# Side-chain requirements of a minibinder against a DUF1259 protein

The target is a DUF1259 domain-containing protein from Bacillota. Its binding site combines a β-strand that is available for backbone pairing with an adjoining helix, where nonpolar side chains lie beside arginines.

Target sequence: MSKTTNIIGGEVITAAPVCVVQRLRNIDATILGRRTRSPLALPFALSFENNIDGRTLNLGETVILQEEINRFLTALRRRGIIVTAVHNHWLFENPRLMYMHWENVGDPVKFARNSIEAAREARLF

Starting sequence of the 64-residue minibinder: MSFAEQLDIAVRKFLKRKGLRAEISSTDYGVWTVYLIGDGITPDEEVELIEVMLKVQREYRAAQ

Backbone model:
Amino acid sequence: MSKTTNIIGGEVITAAPVCVVQRLRNIDATILGRRTRSPLALPFALSFENNIDGRTLNLGETVILQEEINRFLTALRRRGIIVTAVHNHWLFENPRLMYMHWENVGDPVKFARNSIEAAREARLF
Amino acid sequence: MSFAEQLDIAVRKFLKRKGLRAEISSTDYGVWTVYLIGDGITPDEEVELIEVMLKVQREYRAAQ
Repeated sequence: MSKTTNIIGGEVITAAPVCVVQRLRNIDATILGRRTRSPLALPFALSFENNIDGRTLNLGETVILQEEINRFLTALRRRGIIVTAVHNHWLFENPRLMYMHWENVGDPVKFARNSIEAAREARLF
Repeated sequence: MSFAEQLDIAVRKFLKRKGLRAEISSTDYGVWTVYLIGDGITPDEEVELIEVMLKVQREYRAAQ
């Protein structure tokens, strides 16, 4: 329950915090026939944590349409970013919603710029 | 001033200056999140926002 995690969370709070920037993609989608605007369904998110000498652990996640996958993958790989997963989350969705994850350890500003530029090049936005 | 408070101040100032909307949340275990609302932010502005956040993070660590 939340009270037992407060003691552990208190110690974690004094460590390097995790910073997240997120927005939702504008995709008109249903799951089980219901429209969704959920951040579980439609995220584009970057996170930055564990800074050691100016290099952070940097993670990305986005919902992605099937036709966008190879464009975004290529754009990320050209920028030296590891693409680590491509998969679905939902079984009964329309249109088909895929999810893509990418990662590196490095300069967080460079990762953010590369991620956002790759997304625009791939026309996710 | 806590890290979350410093982030909140800096990020809200940036958002106001740019006319951008967002929701901000933080947890007791050190996760701070900005949720951008709407389609108005440009790629350059999104990078600028991230730079603001990371500058606060660097300054907070240096003061510890």

In the starting design, strand 2 of the binder pairs with target Val18, Val20 and Gln22, while binder helix 2 lies across the target's strands and helix. Each variant is made from, and compared with, the best design so far, called the parent. All structures and outcomes described here are computational predictions, untested by experiment.

## 1. L7M and R61I

The binder bearing L7M and R61I is predicted to form a tighter complex than the starting design. On binder helix 2, Arg61 rests against target Asn51 and hydrogen-bonds to its backbone, whereas Ile61 meets target Pro17, a suitable nonpolar partner. On helix 1, Met7 only grazes target Cys19, as Leu7 does. The contacts change more at position 61, but neither mutation is tested alone, so neither can take the credit. Both are carried forward.

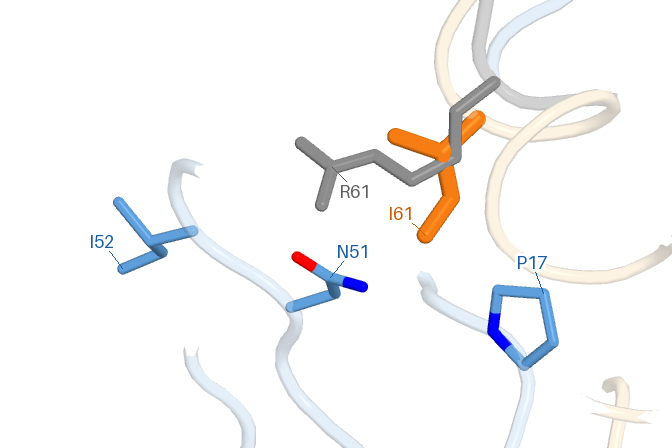
R61I with target Pro17, Asn51 and Ile52, showing the old side chain in gray, the new one in orange and target residues in blue. In every panel, a dashed line is a polar contact in that particular model; the discussion ignores those that don't recur across predictions.

## 2. Q64T

As far as predicted binding goes, Q64T is neutral. The binder's terminal Gln64 touches target Lys3, while the shorter threonine finds no lasting partner. That contact therefore seems to contribute little, and the parent keeps Gln64.

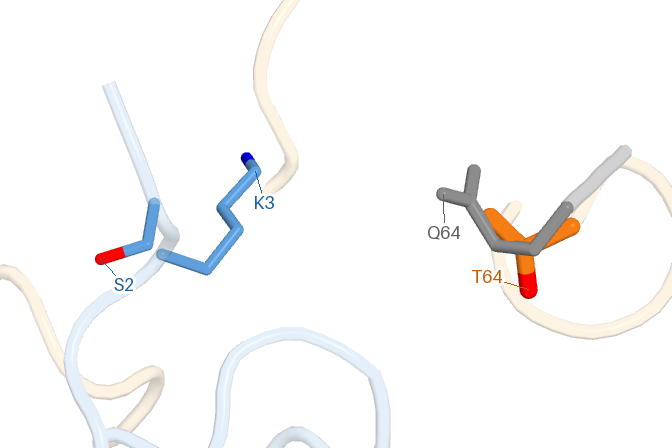
Q64T with target Ser2 and Lys3.

## 3. E46D

Relative to the parent, E46D is expected to bind far worse. Glu46, on binder helix 2, forms a salt bridge with target Arg23 and lies against target Ile116. Aspartate keeps the charge but is one methylene shorter, and may be unable to reach both partners. This inference rests on the parent alone, because the variant cannot be placed reliably on the target. Glu46 stays.

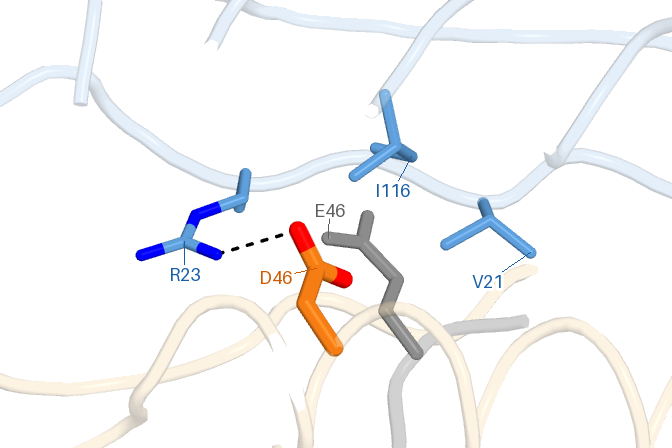
E46D with target Val21, Arg23 and Ile116.

## 4. Y35T

Computed binding after Y35T is better than that of the parent. Tyr35, on binder strand 2, leans on target Gln22. Threonine preserves this contact and adds a hydrogen bond to the same residue, and binder Thr33 now reaches Gln22 too. A hydroxyl held close to the backbone suits the neighboring amide, and threonine's preference for β-structure may also help. Y35T joins the parent.

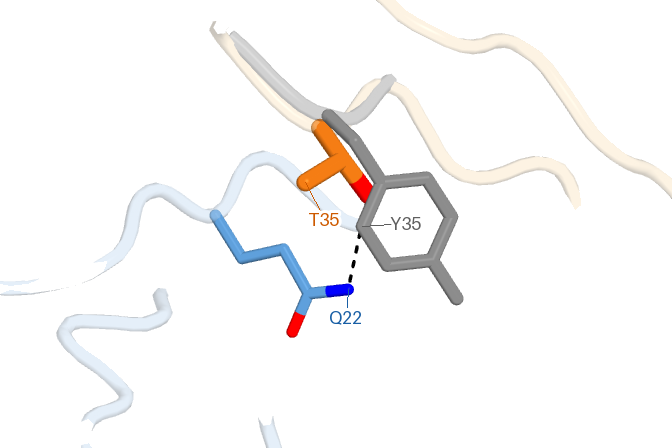
Y35T with target Gln22.

## 5. Q57D

When Q57D is modeled, the complex is destabilized. Gln57, on binder helix 2, hydrogen-bonds to the backbone of target Pro17 and Phe48 and contacts Cys19. Asp57 instead bonds to target Asn51, and binder Leu54 loses touch with target Phe48. Aspartate is shorter and has no amide to donate hydrogen bonds, which probably explains why it cannot take over from glutamine. The mutation is dropped.

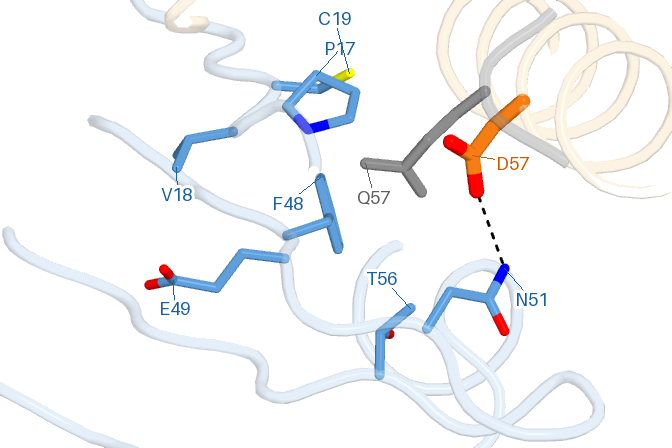
Q57D with target Pro17, Cys19, Phe48 and Asn51.

## 6. M53S and Q57E

When M53S and Q57E are introduced together, predicted binding declines. Met53, on binder helix 2, covers target Cys19 and Val21, whereas the small, polar serine only brushes Cys19. Binder Glu57 touches target Pro17 but lacks glutamine's hydrogen bonds to the target backbone, despite its similar length. Lost nonpolar packing, lost hydrogen bonds or both could be responsible. Neither mutation is kept.

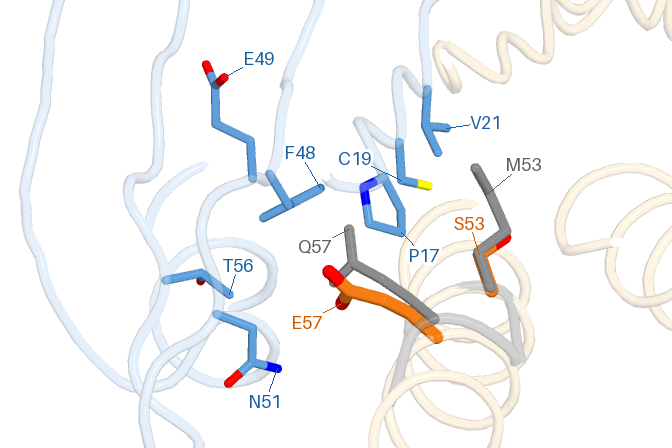
M53S and Q57E with target Pro17, Cys19, Val21 and Phe48.

## 7. L36H

The complex formed with L36H is predicted to be far looser than with the parent. Leu36, on binder strand 2, pairs through its backbone with target Gln22. His36 loses that bond and contacts target Leu24, while binder Thr33 and Val34 lose their packing against target Gln22 and Val21, respectively. The polar ring may fit poorly in place of leucine and so disturb this stretch of the strand. Leu36 is retained.

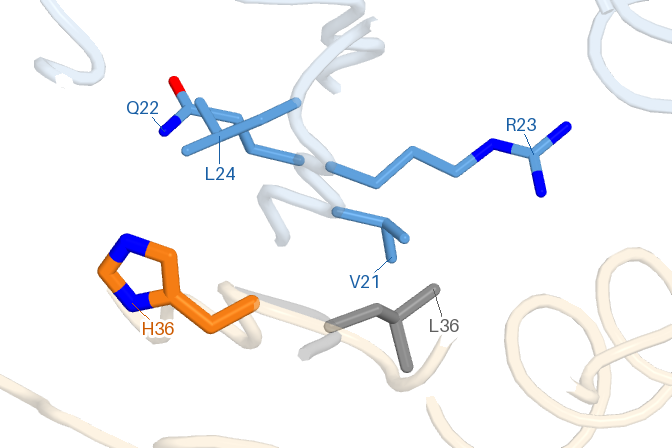
L36H with target Val21, Gln22, Arg23 and Leu24.

## 8. Q64R

For binding to the target, Q64R is computed to be detrimental. In the current parent, the terminal Gln64 has no persistent target contact, and arginine gains none. Binder Val34 loses its contact with target Val21, but the contacts offer no clear link between the terminus and the outcome. The parent is unchanged.

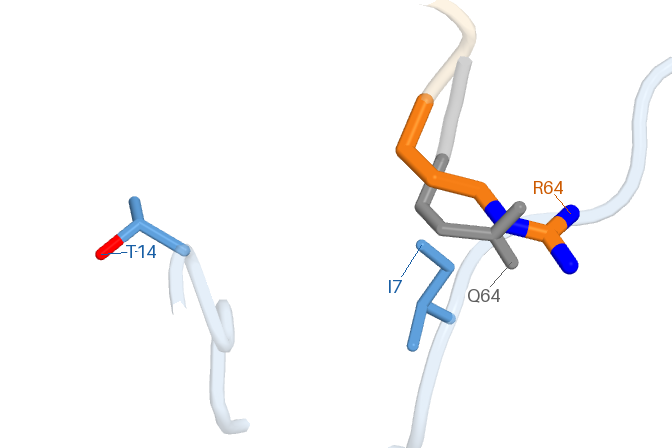
Q64R with target Ile7 and Thr14.

## 9. V34Y

Compared with the parent, V34Y is expected to bind far worse. Val34, on binder strand 2, makes backbone hydrogen bonds with target Val20 and Gln22 and sits against Val21. Tyr34 keeps the bonds but not the packing. Binder Trp32 gains a contact with target Pro17, while binder Gln57 loses its contact with target Cys19 and its bond to Phe48. The large ring probably crowds the space between strand and helix. Val34 stays.

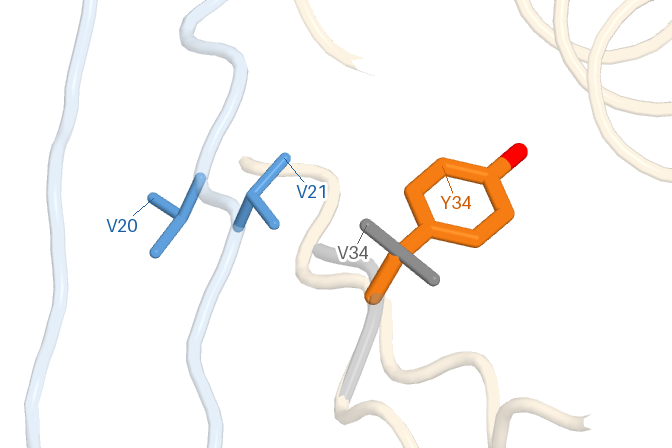
V34Y with target Val20 and Val21.

## 10. L49N

Predicted binding after L49N is far worse than that of the parent. At this position on binder helix 2, leucine and asparagine alike make only glancing contact with target Val21, although binder Val34 loses its own packing there. Direct contacts hardly explain so large an effect. Leucine may support the binder's hydrophobic core, where a polar amide would be costly. The mutation is discarded.

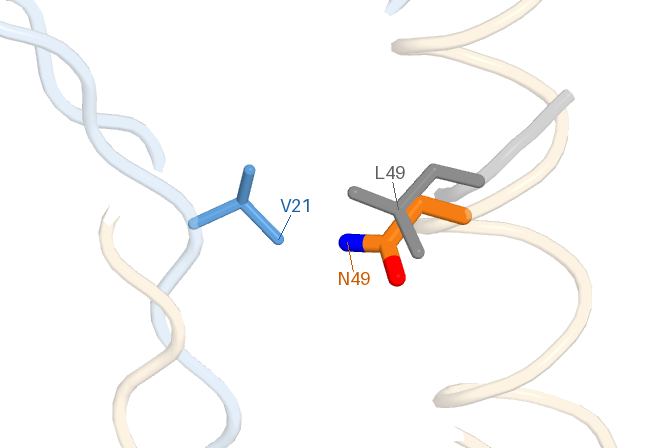
L49N with target Val21.

## 11. P43V

When P43V is modeled, the complex is stabilized. At the start of binder helix 2, the parent's Pro43 contacts target Arg120, and valine reaches Ile116 as well. The backbone of binder Ile41 gains a hydrogen bond to Arg120, and binder Asp44 replaces Glu51 as the salt-bridge partner of target Arg113. Added nonpolar packing and a small adjustment of the helix plausibly account for the gain. Binder Val34 again loses contact with target Val21, so that loss alone need not be harmful. P43V is carried forward.

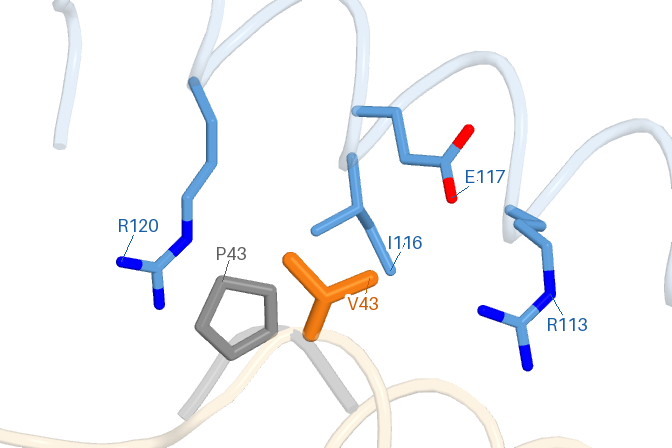
P43V with target Arg113, Ile116, Glu117 and Arg120.

## 12. V34E

When V34E is introduced into the parent, computed binding declines sharply. Binder Glu34 touches and hydrogen-bonds to target Gln22, but valine's backbone pairing with Val20 and Gln22 is gone. The binder shifts, and its Gly30, Val31 and Trp32 all lose their hold on target Val18. A charge at this probably sheltered position appears incompatible with the strand pairing. The parent keeps Val34.

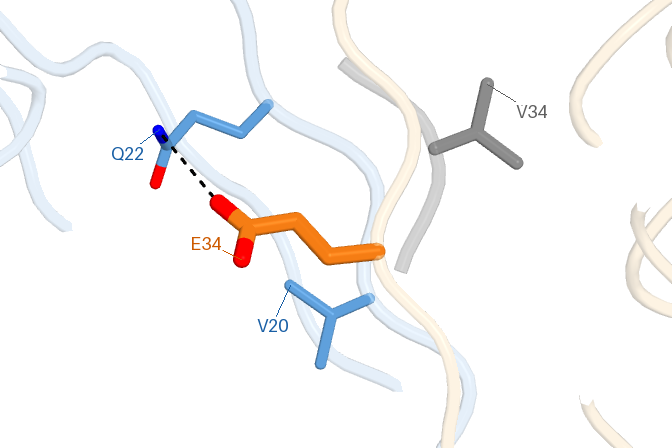
V34E with target Val20 and Gln22.

## 13. W32V

The binder bearing W32V is predicted to form a far tighter complex than the parent. On binder strand 2, tryptophan and valine make the same backbone hydrogen bonds with target Val18 and Val20. The only new contact, between binder Leu36 and target Arg23, does not readily explain the size of the gain. Valine favors β-structure, and its smaller bulk may let the strand settle more easily. W32V enters the parent.

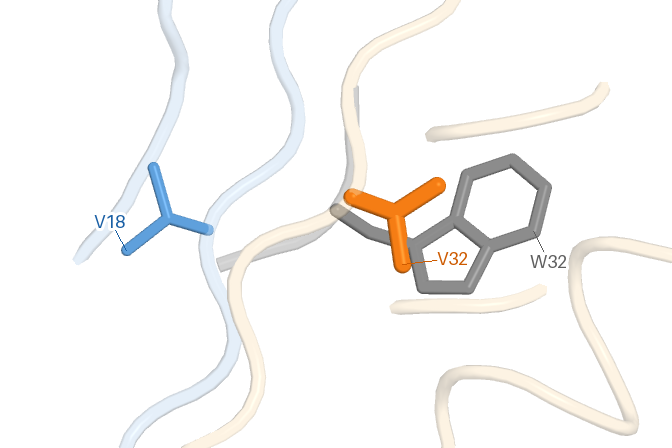
W32V with target Val18.

## 14. E23D

In terms of predicted binding, E23D is neutral. Position 23 lies on binder strand 1, where neither acid engages the target consistently. Shortening the side chain while keeping its charge evidently matters little here, and Glu23 remains.

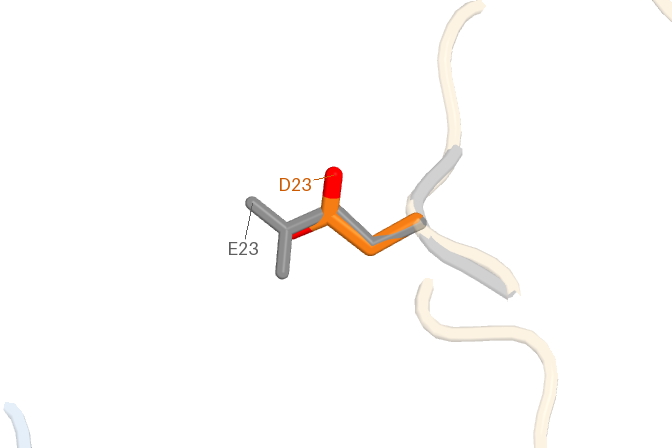
E23D, with no target residue near enough to be drawn.

## 15. V47Y

Relative to the parent, V47Y is expected to bind worse. Val47, on binder helix 2, contacts target Arg113, and tyrosine extends to Ala112 and Ile116 as well. The surrounding interactions rearrange: binder Asp44 switches from target Arg113 to Arg120, and the backbone of binder Ile41 from target Arg120 to Arg23. Binder Val43 gains target Phe125, while binder Leu36 loses Arg23. The ring seems to make its extra contacts at the expense of a more favorable arrangement. Val47 stays.

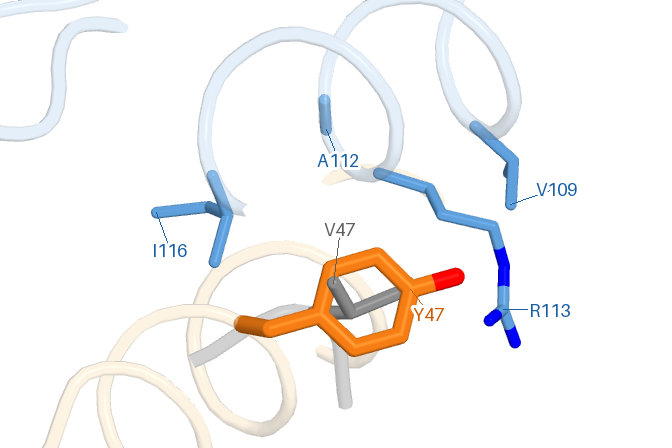
V47Y with target Val109, Ala112, Arg113 and Ile116.

## 16. E51Q

Modeled binding after E51Q is on par with that of the parent. Both side chains reach from binder helix 2 to lie against target Val109. With binder Asp44 now pairing with target Arg113, the charge at position 51 appears dispensable. The parent retains Glu51.

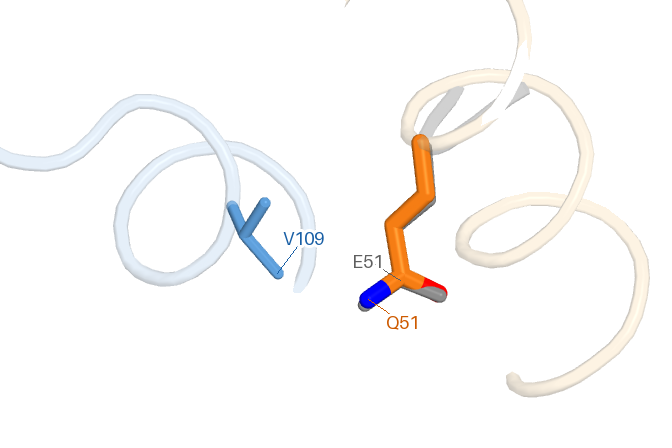
E51Q with target Val109.

## 17. V47W

When V47W is modeled, the complex is destabilized. Where binder Val47 touches only target Arg113, tryptophan spreads over Val109, Ala112, Arg113 and Ile116. The contacts of binder Leu36, Ile41, Val43 and Asp44 change just as they do with tyrosine. This repetition supports the inference that a large aromatic residue here displaces the helix unfavorably. V47W is not kept.

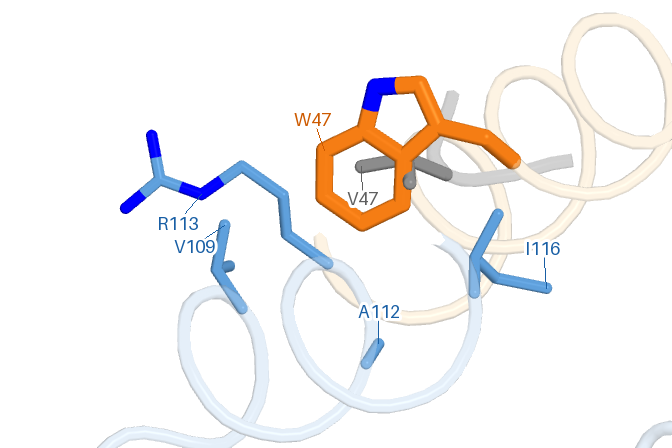
V47W with target Val109, Ala112, Arg113 and Ile116.

## The resulting design and what the target favors

The best design overall is variant 13, which carries L7M, W32V, Y35T, P43V and R61I. Its interface is modeled with confidence, and it is predicted to bind far better than the starting design.

Final sequence: MSFAEQMDIAVRKFLKRKGLRAEISSTDYGVVTVTLIGDGITVDEEVELIEVMLKVQREYIAAQ

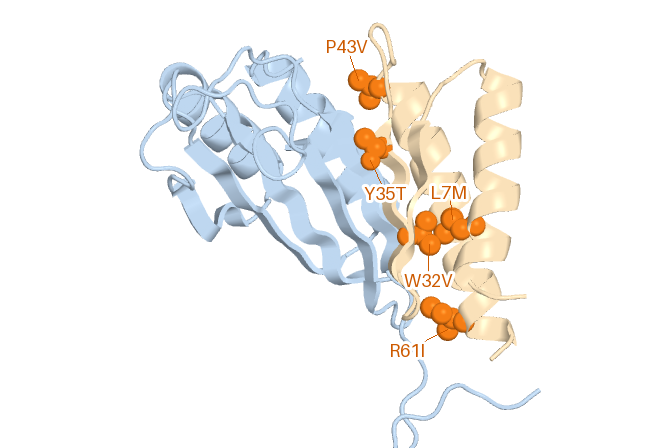
The final complex, with the target in pale blue, the binder in pale orange and the side chains that differ from the start as orange spheres.

The predictions favor a binder strand whose backbone, at positions 30, 32, 34 and 36, pairs with target Val18, Val20 and Gln22. Compact, β-branched side chains suit its middle: valine at 32 and 34, and threonine at 35 to hydrogen-bond with target Gln22. Leucine is preferred to histidine at 36.

On binder helix 2, they favor valine at 43 and 47 against the target helix, Glu46 with the reach to meet target Arg23, leucine at 49, and the Gln57 amide for bonding to the target backbone. Binder Ile50, Met53, Leu54 and Ile61 cover the nonpolar surface around target Pro17, Cys19, Val21 and Phe48, although no variant isolates their individual contributions.

The predictions disfavor aromatic bulk at binder positions 32, 34, 35 and 47, acidic residues at 34 and 57, a shortened acid at 46, a polar amide at 49 and arginine at 64. On the whole, side chains that preserve the strand pairing and the seating of the helix fare better than those that simply touch more of the target.